Scientist: The target is a DUF4054 domain-containing protein from Aquitalea, possibly just one domain of it. The starting binder is an antibody Fv, with heavy chain H: and light chain L:, each numbered sequentially.
Target sequence: MNKPLNTNLALRRTVDHYALRAHLVLDTARHQAMTINQAGELDCYLETAWQGACRAFKSPPVKLGQAKATMITLLGQCYTESDTMIVTEDQWHALREGVNCADGVWLRLPAGMLLATM
Starting binder, VH and VL: VH: EVQLEESGGGLVTPGGSLRLSCAASGYKKRFLRFSWVRQTPEKRLEWVAFIRRWMPLLSYPDTVKGRFTISRDDAKNTLYLQMSSLQSEDTAMYYCTRGFYYRLQYWGRGTTLTVSS VL: QAVVTQESALTTSPGETVTLTCRSSTGAEYNSFYANWVQEKPDHLFTGLIGAYGIKFAGVPVRFSGSLIGGKAALTITGAQTEDEAIYFCALLYEYEWVFGGGTKLTVL

Co-folded model of the target and the binder:
């Protein structure tokens, strides 16, 4: 029985916590303008998953890259800390696909890489 | 309002060790990045350590990796930089900085480290 | 290693518009998207002006703005004032590393 368990409970709960926050931002963004802090949470989740995928995989998921490009567009429209962003339906779907890819990256990372990424 | 105050600087001989502290008041806990940045006598700014509170990560440039260790104590709202094997090139004014999401928003007044014989 | 390049010095006059630039050695617009602008005044008084995404921090005068111009991060002062005489540093983010430019000394005559 040499297969590593993907069940370091404390580490996995930390990852699940950040995934939950990203999904809550995404759900809220469907119905309300997104704040800079919400966009920052989402951008950090996507970027951290991107870096993990680059370290662990031959090719990072295309949809994760597309979601990062969508975040750059949305955040590039803001000027001050109080600005908000309206997320279009197409942008929302691109972000959702990226967040789902990010979730998948975290599930597939070896425990040692989870610690290094954290 | 966030205010940062560095302390612990001083005069050290080469090979010595020193611990810098950065106390914060008005600290905002969510989504802060914490860095130590130094300004050399040539007036260049150099990043020397980074710790991210959200999805925690530590990072150092090669010039200090293995010699410097960044840490924080959330109960005391204090950031630390443990420095060892100090060299003359480490002589600088050391600042802590903090901000949300890739932001170098708040800066302290700095603490001076001088490494000389 | 990454190098960040800024103008060493610029001179302007009160009321004029001046733009400071900040270029990554890679030329990648992505790194400039995370650019921060920091002002240094005597004695070693550092103040953040602009954060990543061009976001202006609370309390920073409206005359300061951050943007991307021709793939470079840019700081524009629209209607410069004598108190804007300072050294302006930019910082670009390469993965988790901040890389600072050499600073631009702005003189307002």
């Amino acid at each position: 029985m040499n297969k590593p368990l993907n069940t370091n409970l404390a580490l996995r709960r930390t990852v699940d916590h950040y995934a939950l926050r990203a999904h809550l931002v995404l759900d809220t963004a469907r119905h309300q303008a997104m704040t800079i802090n919400q966009a920052g949470e989402l951008d950090c989740y996507l970027e951290t998953a991107w870096q993990g995928a680059c370290r662990a995989f031959k090719s990072p998921p295309v949809k994760l890259g597309q979601a990062k490009a969508t975040m750059i567009t949305l955040l590039g429209q803001c000027y001050t800390e109080s600005d908000t962003m309206i997320v279009t339906e197409d942008q929302w779907h691109a972000l959702r696909e990226g967040v789902n890819c990010a979730d998948g990256v975290w599930l597939r990372l070896p425990a040692g890489m989870l610690l290094a990424t954290m | 309002e966030v205010q940062l105050e560095e302390s612990g600087g001083g005069l050290v001989t080469p090979g010595g060790s020193l611990r810098l502290s950065c106390a914060a008041s008005g600290y905002k806990k969510r989504f802060l990045r914490f860095s130590w940045v130094r300004q050399t006598p040539e007036k260049r700014l150099e990043w020397v350590a980074f710790i991210r509170r959200w999805m925690p990560l530590l990072s150092y440039p090669d010039t200090v990796k293995g010699r410097f260790t960044i840490s924080r104590d959330d109960a005391k709202n204090t950031l630390y930089l443990q420095m060892s094997s100090l060299q003359s090139e480490d002589t600088a004014m050391y600042y802590c900085t903090r901000g949300f999401y890739y932001r170098l928003q708040y800066w302290g007044r700095g603490t001076t480290l001088t490494v000389s014989s | 290693q990454a190098v960040v390049t800024q103008e060493s010095a610029l001179t302007t006059s009160p009321g004029e518009t001046v733009t400071l630039t900040c270029r990554s050695s890679t030329g990648a617009e992505y790194n400039s998207f995370y650019a921060n602008w920091v002002q240094e005044k005597p004695d070693h008084l550092f103040t953040g002006l602009i954060g990543a995404y061009g976001i202006k921090f609370a309390g920073v005068p409206v005359r300061f703005s951050g943007s991307l111009i021709g793939g470079k991060a840019a700081l524009t002062i629209t209607g410069a004032q004598t108190e804007d005489e300072a050294i302006y540093f930019c910082a670009l983010l390469y993965e988790y590393e901040w890389v600072f430019g050499g600073g631009t000394k702005l003189t307002v005559l």
Where on the target does it sit?

Colleague: Mostly on helices, around target Tyr18, Glu41, Asp43, Cys44 and Gln51, with an edge on the loop from Cys78 to Glu81. Greasy patches lie beside acidic residues there. Structures and binding changes alike are computed, by a model that judges predicted interfaces, and nothing is measured. Whether any design really binds is unknown.

Scientist: The first round puts H:P56F in CDR-H2 together with L:I55W in CDR-L2. Does this pair make a weaker binder of the target?

Colleague: Yes, a much weaker one, by prediction. H:Pro56 packs against target Tyr18, and L:Ile55 against target Cys78, Tyr79, Thr80 and Glu81. With Phe and Trp there, the model finds no dependable placement for either residue. Both newcomers are much bulkier, so crowding is a plausible reason, but the pair can't be split. The starting design remains the working design.

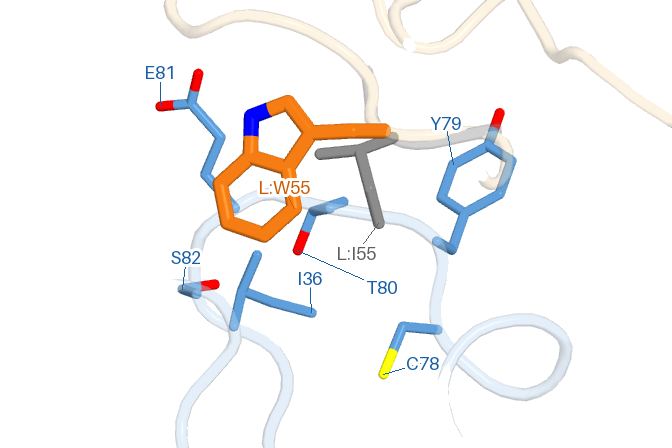
L:I55W laid onto the earlier design's pose, near target Cys78, Tyr79, Thr80 and Glu81, with the old side chain gray, the new one orange and target residues blue. Throughout, dashed lines are the polar contacts of just the one model drawn; the text follows the consensus of the predictions, so the two can differ.

Scientist: Next, estimate whether H:Y101F in CDR-H3 with L:E95A in CDR-L3 improves, impairs or maintains binding.

Colleague: It likely improves binding, and the predicted gain is large. H:Tyr101 packs on target Gly40, Glu41 and Cys44, while H:Phe101 packs on target Ile36, Gly40 and Leu75. Phe lacks Tyr's hydroxyl, which probably suits that greasier company. L:Glu95 only grazes target Gln51; L:Ala95 makes a backbone hydrogen bond to it and packs on target Arg55. The whole pose also shifts, bringing H:Lys29 onto target Glu81 and H:Phe31 onto target Asn37 and Gly40, so neither mutation can claim the gain alone. Both are carried forward in the new working design.

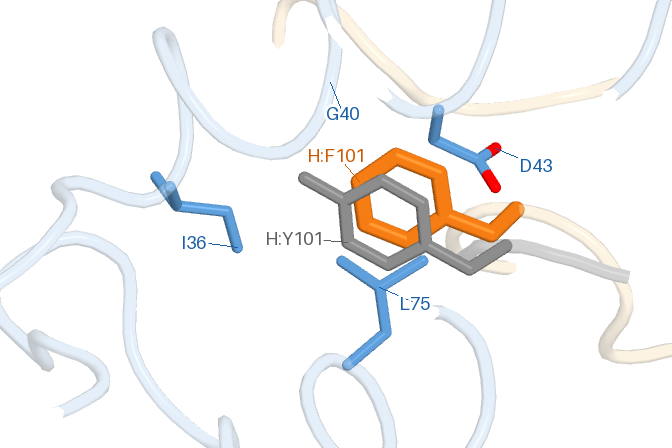
H:Y101F, with the old binder laid onto the new pose, near target Ile36, Gly40, Asp43 and Leu75.

Scientist: On that design, is the H:F31L/H:P56Q variant, in CDR-H1 and CDR-H2, expected to keep, gain or lose binding?

Colleague: To lose it, by a wide predicted margin. H:Phe31 packs on target Asn37, Gly40 and Cys44, and H:Pro56 on target Tyr18. Neither H:Leu31 nor H:Gln56 gets a placement the model trusts. Leu has no aromatic ring to lay against that surface, which may matter, though H:P56Q could share the blame. The working design is unchanged.

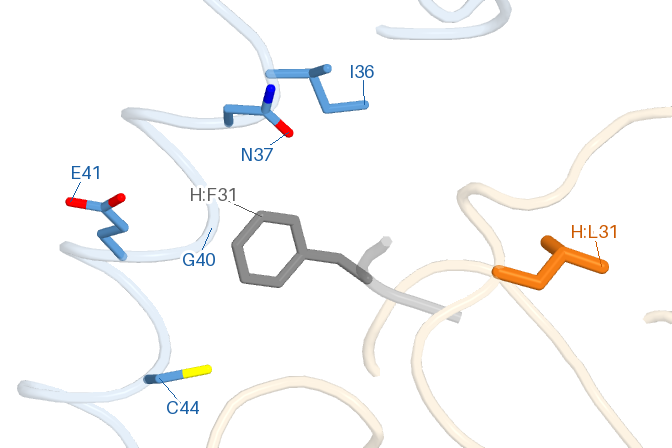
H:F31L laid onto the earlier design's pose, near target Ile36, Asn37, Gly40, Glu41 and Cys44.

Scientist: Does H:R30N/H:M55N, again in CDR-H1 and CDR-H2, reduce how well the binder holds onto the target?

Colleague: Yes, the predicted hold is greatly reduced. H:Arg30 forms a salt bridge with target Glu41, despite having target Arg21 close by; H:Asn30 merely brushes target Tyr79, Thr80 and Glu81. H:Met55 packs on target Tyr18, Cys44, Tyr45, Thr48 and Trp106, but H:Asn55 keeps only Tyr18 and Cys44. H:Phe31 also loses its packing, while H:Trp54 picks up target Asn37 and Gly40. Short, polar Asn is probably a poor stand-in for Met among those aromatics, though the two mutations aren't separated. The working design stays put.

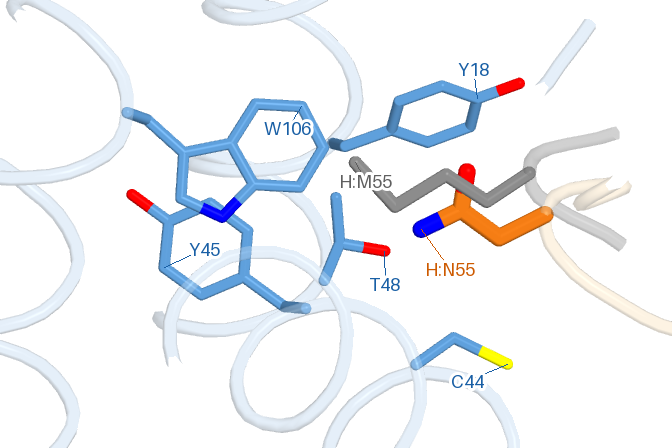
H:M55N near target Tyr18, Cys44, Tyr45, Thr48 and Trp106.

Scientist: Would L:L93W/L:Y96F, both in CDR-L3, hurt how this binder sticks to the target?

Colleague: No, it's predicted to help, and plainly. L:Leu93 packs on target Gln51; L:Trp93 does too, and adds a hydrogen bond to target Glu47. L:Tyr96 uses its side chain to hydrogen-bond to the backbone of target Thr48 and Gly52. L:Phe96 gives that up but still packs on target Thr48, Gln51 and Gly52, adds Arg55, and keeps its own backbone hydrogen bond to Gln51. Trp's larger surface and new hydrogen bond may outweigh what Tyr loses, but the pair is only tested together. Both mutations join the working design.

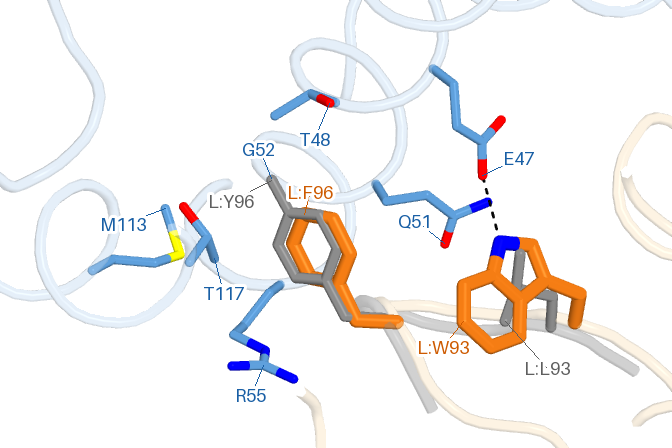
L:L93W and L:Y96F near target Glu47, Thr48, Gln51, Gly52, Arg55 and Thr117.

Scientist: Does L:S32L/L:Y94H, in CDR-L1 and CDR-L3, make this a weaker binder?

Colleague: Not weaker, just about equivalent by prediction. Position L:32 has no steady target contact with either Ser or Leu. L:Tyr94 packs on target Cys54, and so does L:His94, perhaps because His is also aromatic. L:Phe33 gains packing on target Ile72 without a visible payoff. The pair is not carried forward.

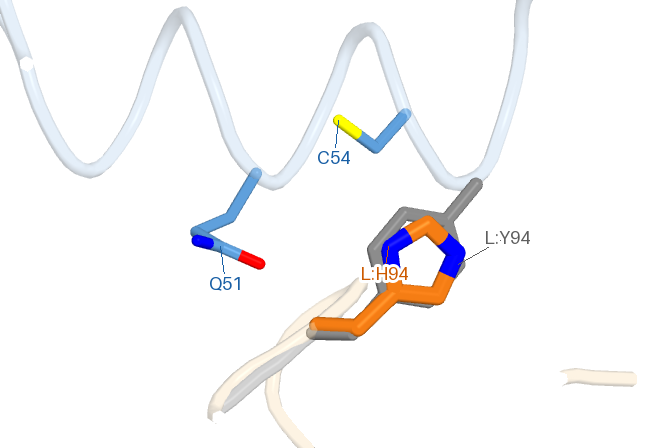
L:Y94H near target Gln51 and Cys54.

Scientist: Then estimate whether H:P56N/L:S32L improves, impairs or maintains binding.

Colleague: It likely impairs it. In the current pose H:Pro56 only skims target Tyr18, Thr117 and Met118, and H:Asn56 skims just the last two. L:Leu32 again touches nothing steadily. The clearer losses are nearby: H:Phe31 leaves target Cys44, H:Trp54 leaves Arg21 and H:Met55 leaves Tyr45. The contacts don't say why such a faint change would cause that. L:S32L also sits in the equivalent pair before this one, so suspicion leans towards H:P56N, without proof. The working design holds its place.

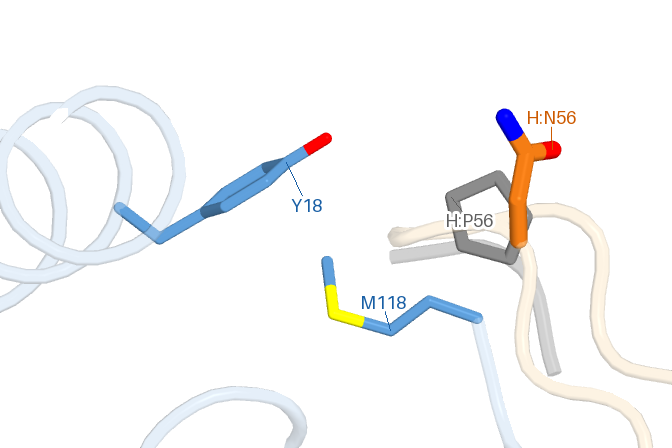
H:P56N near target Tyr18 and Met118.

Scientist: Is the H:W54Y/L:Y94H variant expected to keep, gain or lose binding?

Colleague: Likely to keep it, at about the same predicted level. H:Trp54, in CDR-H2, packs on target Tyr18, Arg21, Glu41 and Cys44. H:Tyr54 keeps all of these except the packing on Arg21, which becomes a hydrogen bond. Tyr is smaller but still aromatic, and that new bond may compensate. L:His94 stays on target Cys54. The working design is still the one to beat.

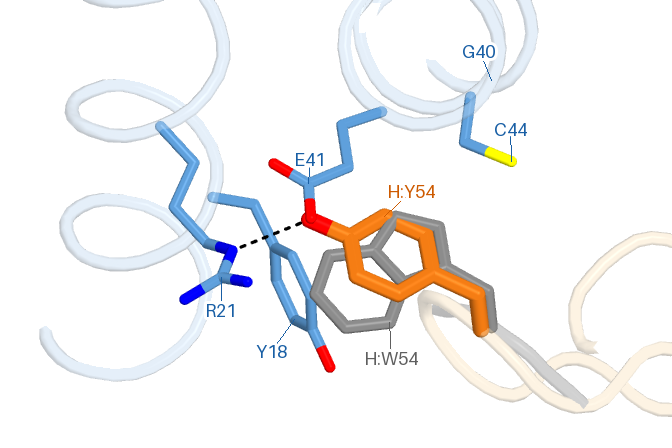
H:W54Y near target Tyr18, Arg21, Gly40, Glu41 and Cys44.

Scientist: Does L:F33I/L:Y94P, in CDR-L1 and CDR-L3, loosen the binder's hold?

Colleague: Yes, the hold is predicted to be reduced. L:Phe33 packs on target Ala69, and L:Ile33 moves to target Ile72. L:Tyr94 packs on target Cys54, whereas L:Pro94 barely reaches Gln51. L:Phe96 loses its backbone hydrogen bond to Gln51 as well. H:Arg33 gains a salt bridge with target Asp43, evidently not enough to compensate. Pro lacks the aromatic ring that Tyr and His share, a likely part of the problem, though L:F33I may contribute. Neither mutation is kept.

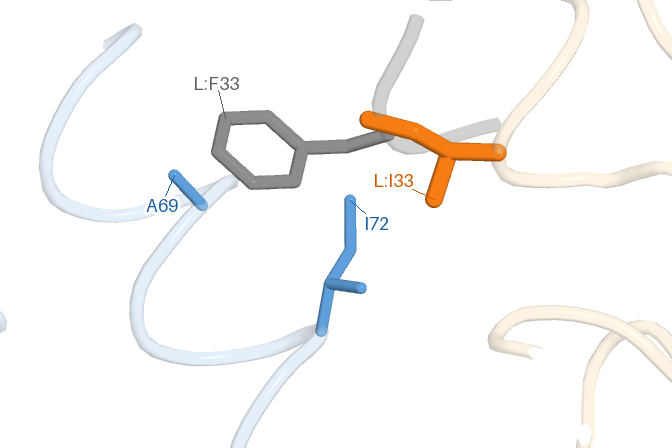
L:F33I near target Ala69 and Ile72.

Scientist: Would H:F101L/L:I55V, in CDR-H3 and CDR-L2, hurt the binding?

Colleague: Yes, it's predicted to hurt. H:Phe101 packs on target Ile36, Gly40 and Leu75; H:Leu101 holds only Leu75. L:Val55 packs on target Gly76 and Tyr79 just as L:Ile55 does. H:Tyr102 also loses its hydrogen bond and packing with target Asp43. The smaller Leu probably covers less than Phe, and the contacts point to it more than to L:I55V, though they don't settle it. The working design stands.

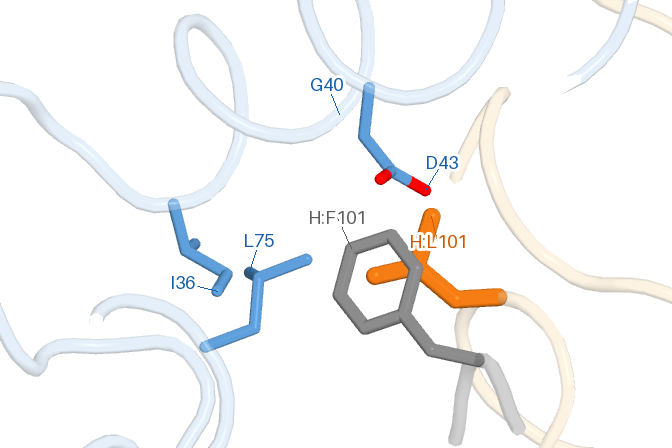
H:F101L near target Ile36, Gly40, Asp43 and Leu75.

Scientist: Does H:K29S/L:Y34L, one mutation in each chain's CDR1, give a weaker binder?

Colleague: Yes, a weaker binder, by prediction. H:Lys29 packs on target Glu81 and forms a salt bridge with it; H:Ser29 barely meets Asn37. L:Tyr34 hydrogen-bonds to target Glu47 and packs on Ile72, and L:Leu34 keeps only the packing. Both swaps remove a partner for an acidic target residue, which may explain the drop, in unknown shares. The pair is dropped.

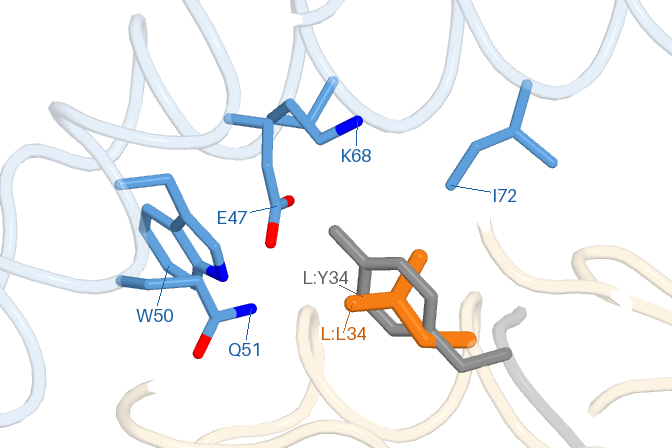
L:Y34L near target Glu47, Trp50, Gln51, Lys68 and Ile72.

Scientist: Estimate the effect of L:Y34L again, now with L:F96S in CDR-L3: better, worse or unchanged?

Colleague: Likely worse. L:Leu34 again gives up the hydrogen bond to target Glu47. L:Phe96 packs on target Thr48, Gln51, Gly52 and Arg55, while L:Ser96 keeps only Gln51 and loses the backbone hydrogen bond. H:Arg33 gains salt bridges with target Asp43 and Glu47, but L:Tyr30 leaves Trp50 and Gly65. Small, polar Ser probably can't replace Phe's greasy surface, though L:Y34L may add to the loss. The working design remains.

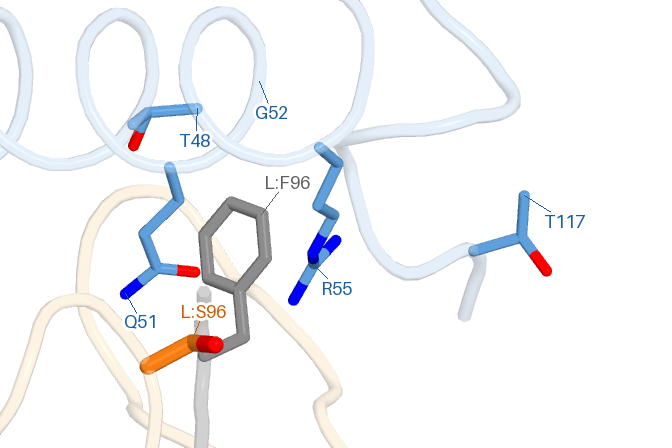
L:F96S near target Thr48, Gln51, Gly52, Arg55 and Thr117.

Scientist: Is H:R52K/L:Y34E, in CDR-H2 and CDR-L1, expected to keep, gain or lose binding?

Colleague: To lose it, and by a large predicted margin. H:Lys52 keeps the hydrogen bond that H:Arg52 makes to target Thr48. L:Glu34 finds a salt bridge with target Lys68 but sits close to Glu47, where L:Tyr34 has a hydrogen bond. Like charges repel, so that is the likelier trouble, though H:R52K isn't cleared. The salt bridges from H:Lys29 to target Glu81 and from H:Arg30 to Glu41 vanish too. Neither mutation goes forward.

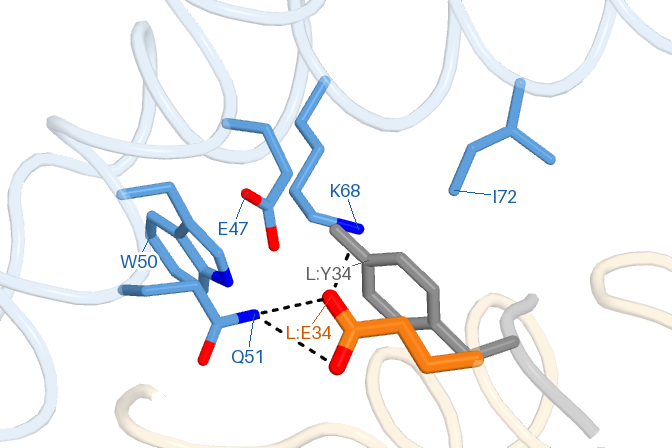
L:Y34E near target Glu47, Trp50, Gln51, Lys68 and Ile72.

Scientist: And H:R30F/H:F31Y, side by side in CDR-H1: does it reduce the hold?

Colleague: No, the hold is predicted to be essentially unaffected. H:Phe30 gives up the salt bridge with target Glu41 but packs on Asn37 and Gly40. H:Tyr31 leaves those two, along with Glu41 and Cys44, to pack on target Ile36 and Glu81, with a hydrogen bond to Glu81. The new aromatic packing and hydrogen bond may balance the lost salt bridge. With no gain, the pair isn't adopted.

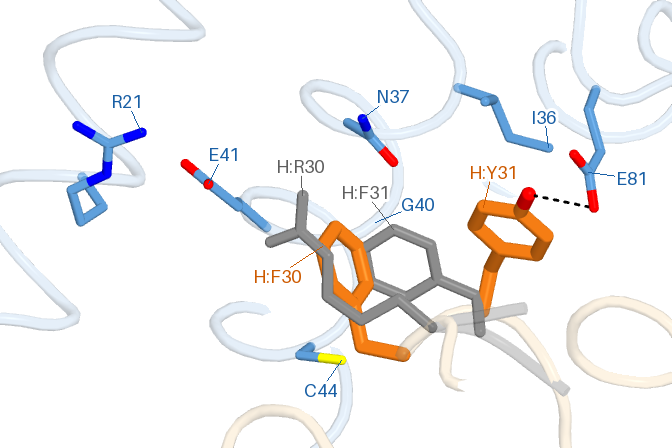
H:R30F and H:F31Y near target Arg21, Ile36, Asn37, Gly40, Glu41, Cys44 and Glu81.

Scientist: So which design finishes best?

Colleague: The one carrying H:Y101F, L:E95A, L:L93W and L:Y96F, predicted to bind far better than the start.
Final binder, VH and VL: VH: EVQLEESGGGLVTPGGSLRLSCAASGYKKRFLRFSWVRQTPEKRLEWVAFIRRWMPLLSYPDTVKGRFTISRDDAKNTLYLQMSSLQSEDTAMYYCTRGFFYRLQYWGRGTTLTVSS VL: QAVVTQESALTTSPGETVTLTCRSSTGAEYNSFYANWVQEKPDHLFTGLIGAYGIKFAGVPVRFSGSLIGGKAALTITGAQTEDEAIYFCALWYAFEWVFGGGTKLTVL

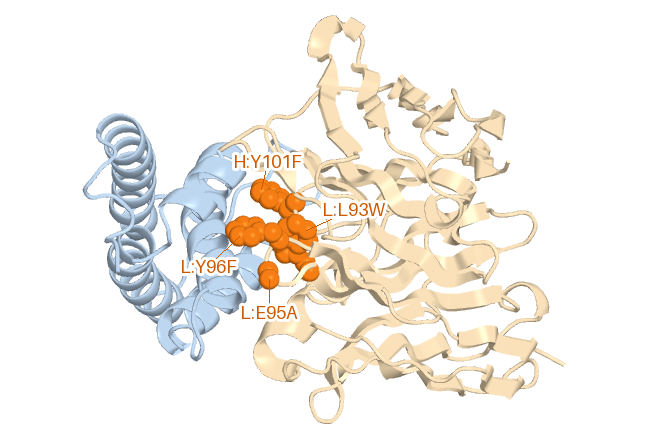
The whole final complex, target pale blue and binder pale orange, with the side chains that differ from the start as orange spheres.

Scientist: What does this target want from a binder, then?

Colleague: The predictions favor aromatic side chains across the helices. On the heavy chain, that means Phe at H:101, Phe or Tyr at H:31, and Trp or Tyr at H:54, with greasy Met at H:55. On the light chain, it means Phe at L:96, Trp at L:93, and Tyr or His at L:94, beside a small Ala at L:95.

The target's acidic residues want partners: H:Lys29 for Glu81, and L:Tyr34 for Glu47. H:Arg30 pairs with Glu41, but Phe there, alongside H:F31Y, comes out level, so that salt bridge seems replaceable.

What to avoid is a negative charge at L:34, small or polar side chains at H:55 and L:96, and Pro at L:94. Leu looks unpromising at H:31, H:101 and L:34. H:Pro56 is best left alone, since every replacement tried sits in a losing pair, though the reason is unclear. Because all these mutations are tested in pairs, each lesson is a leaning, not a proof.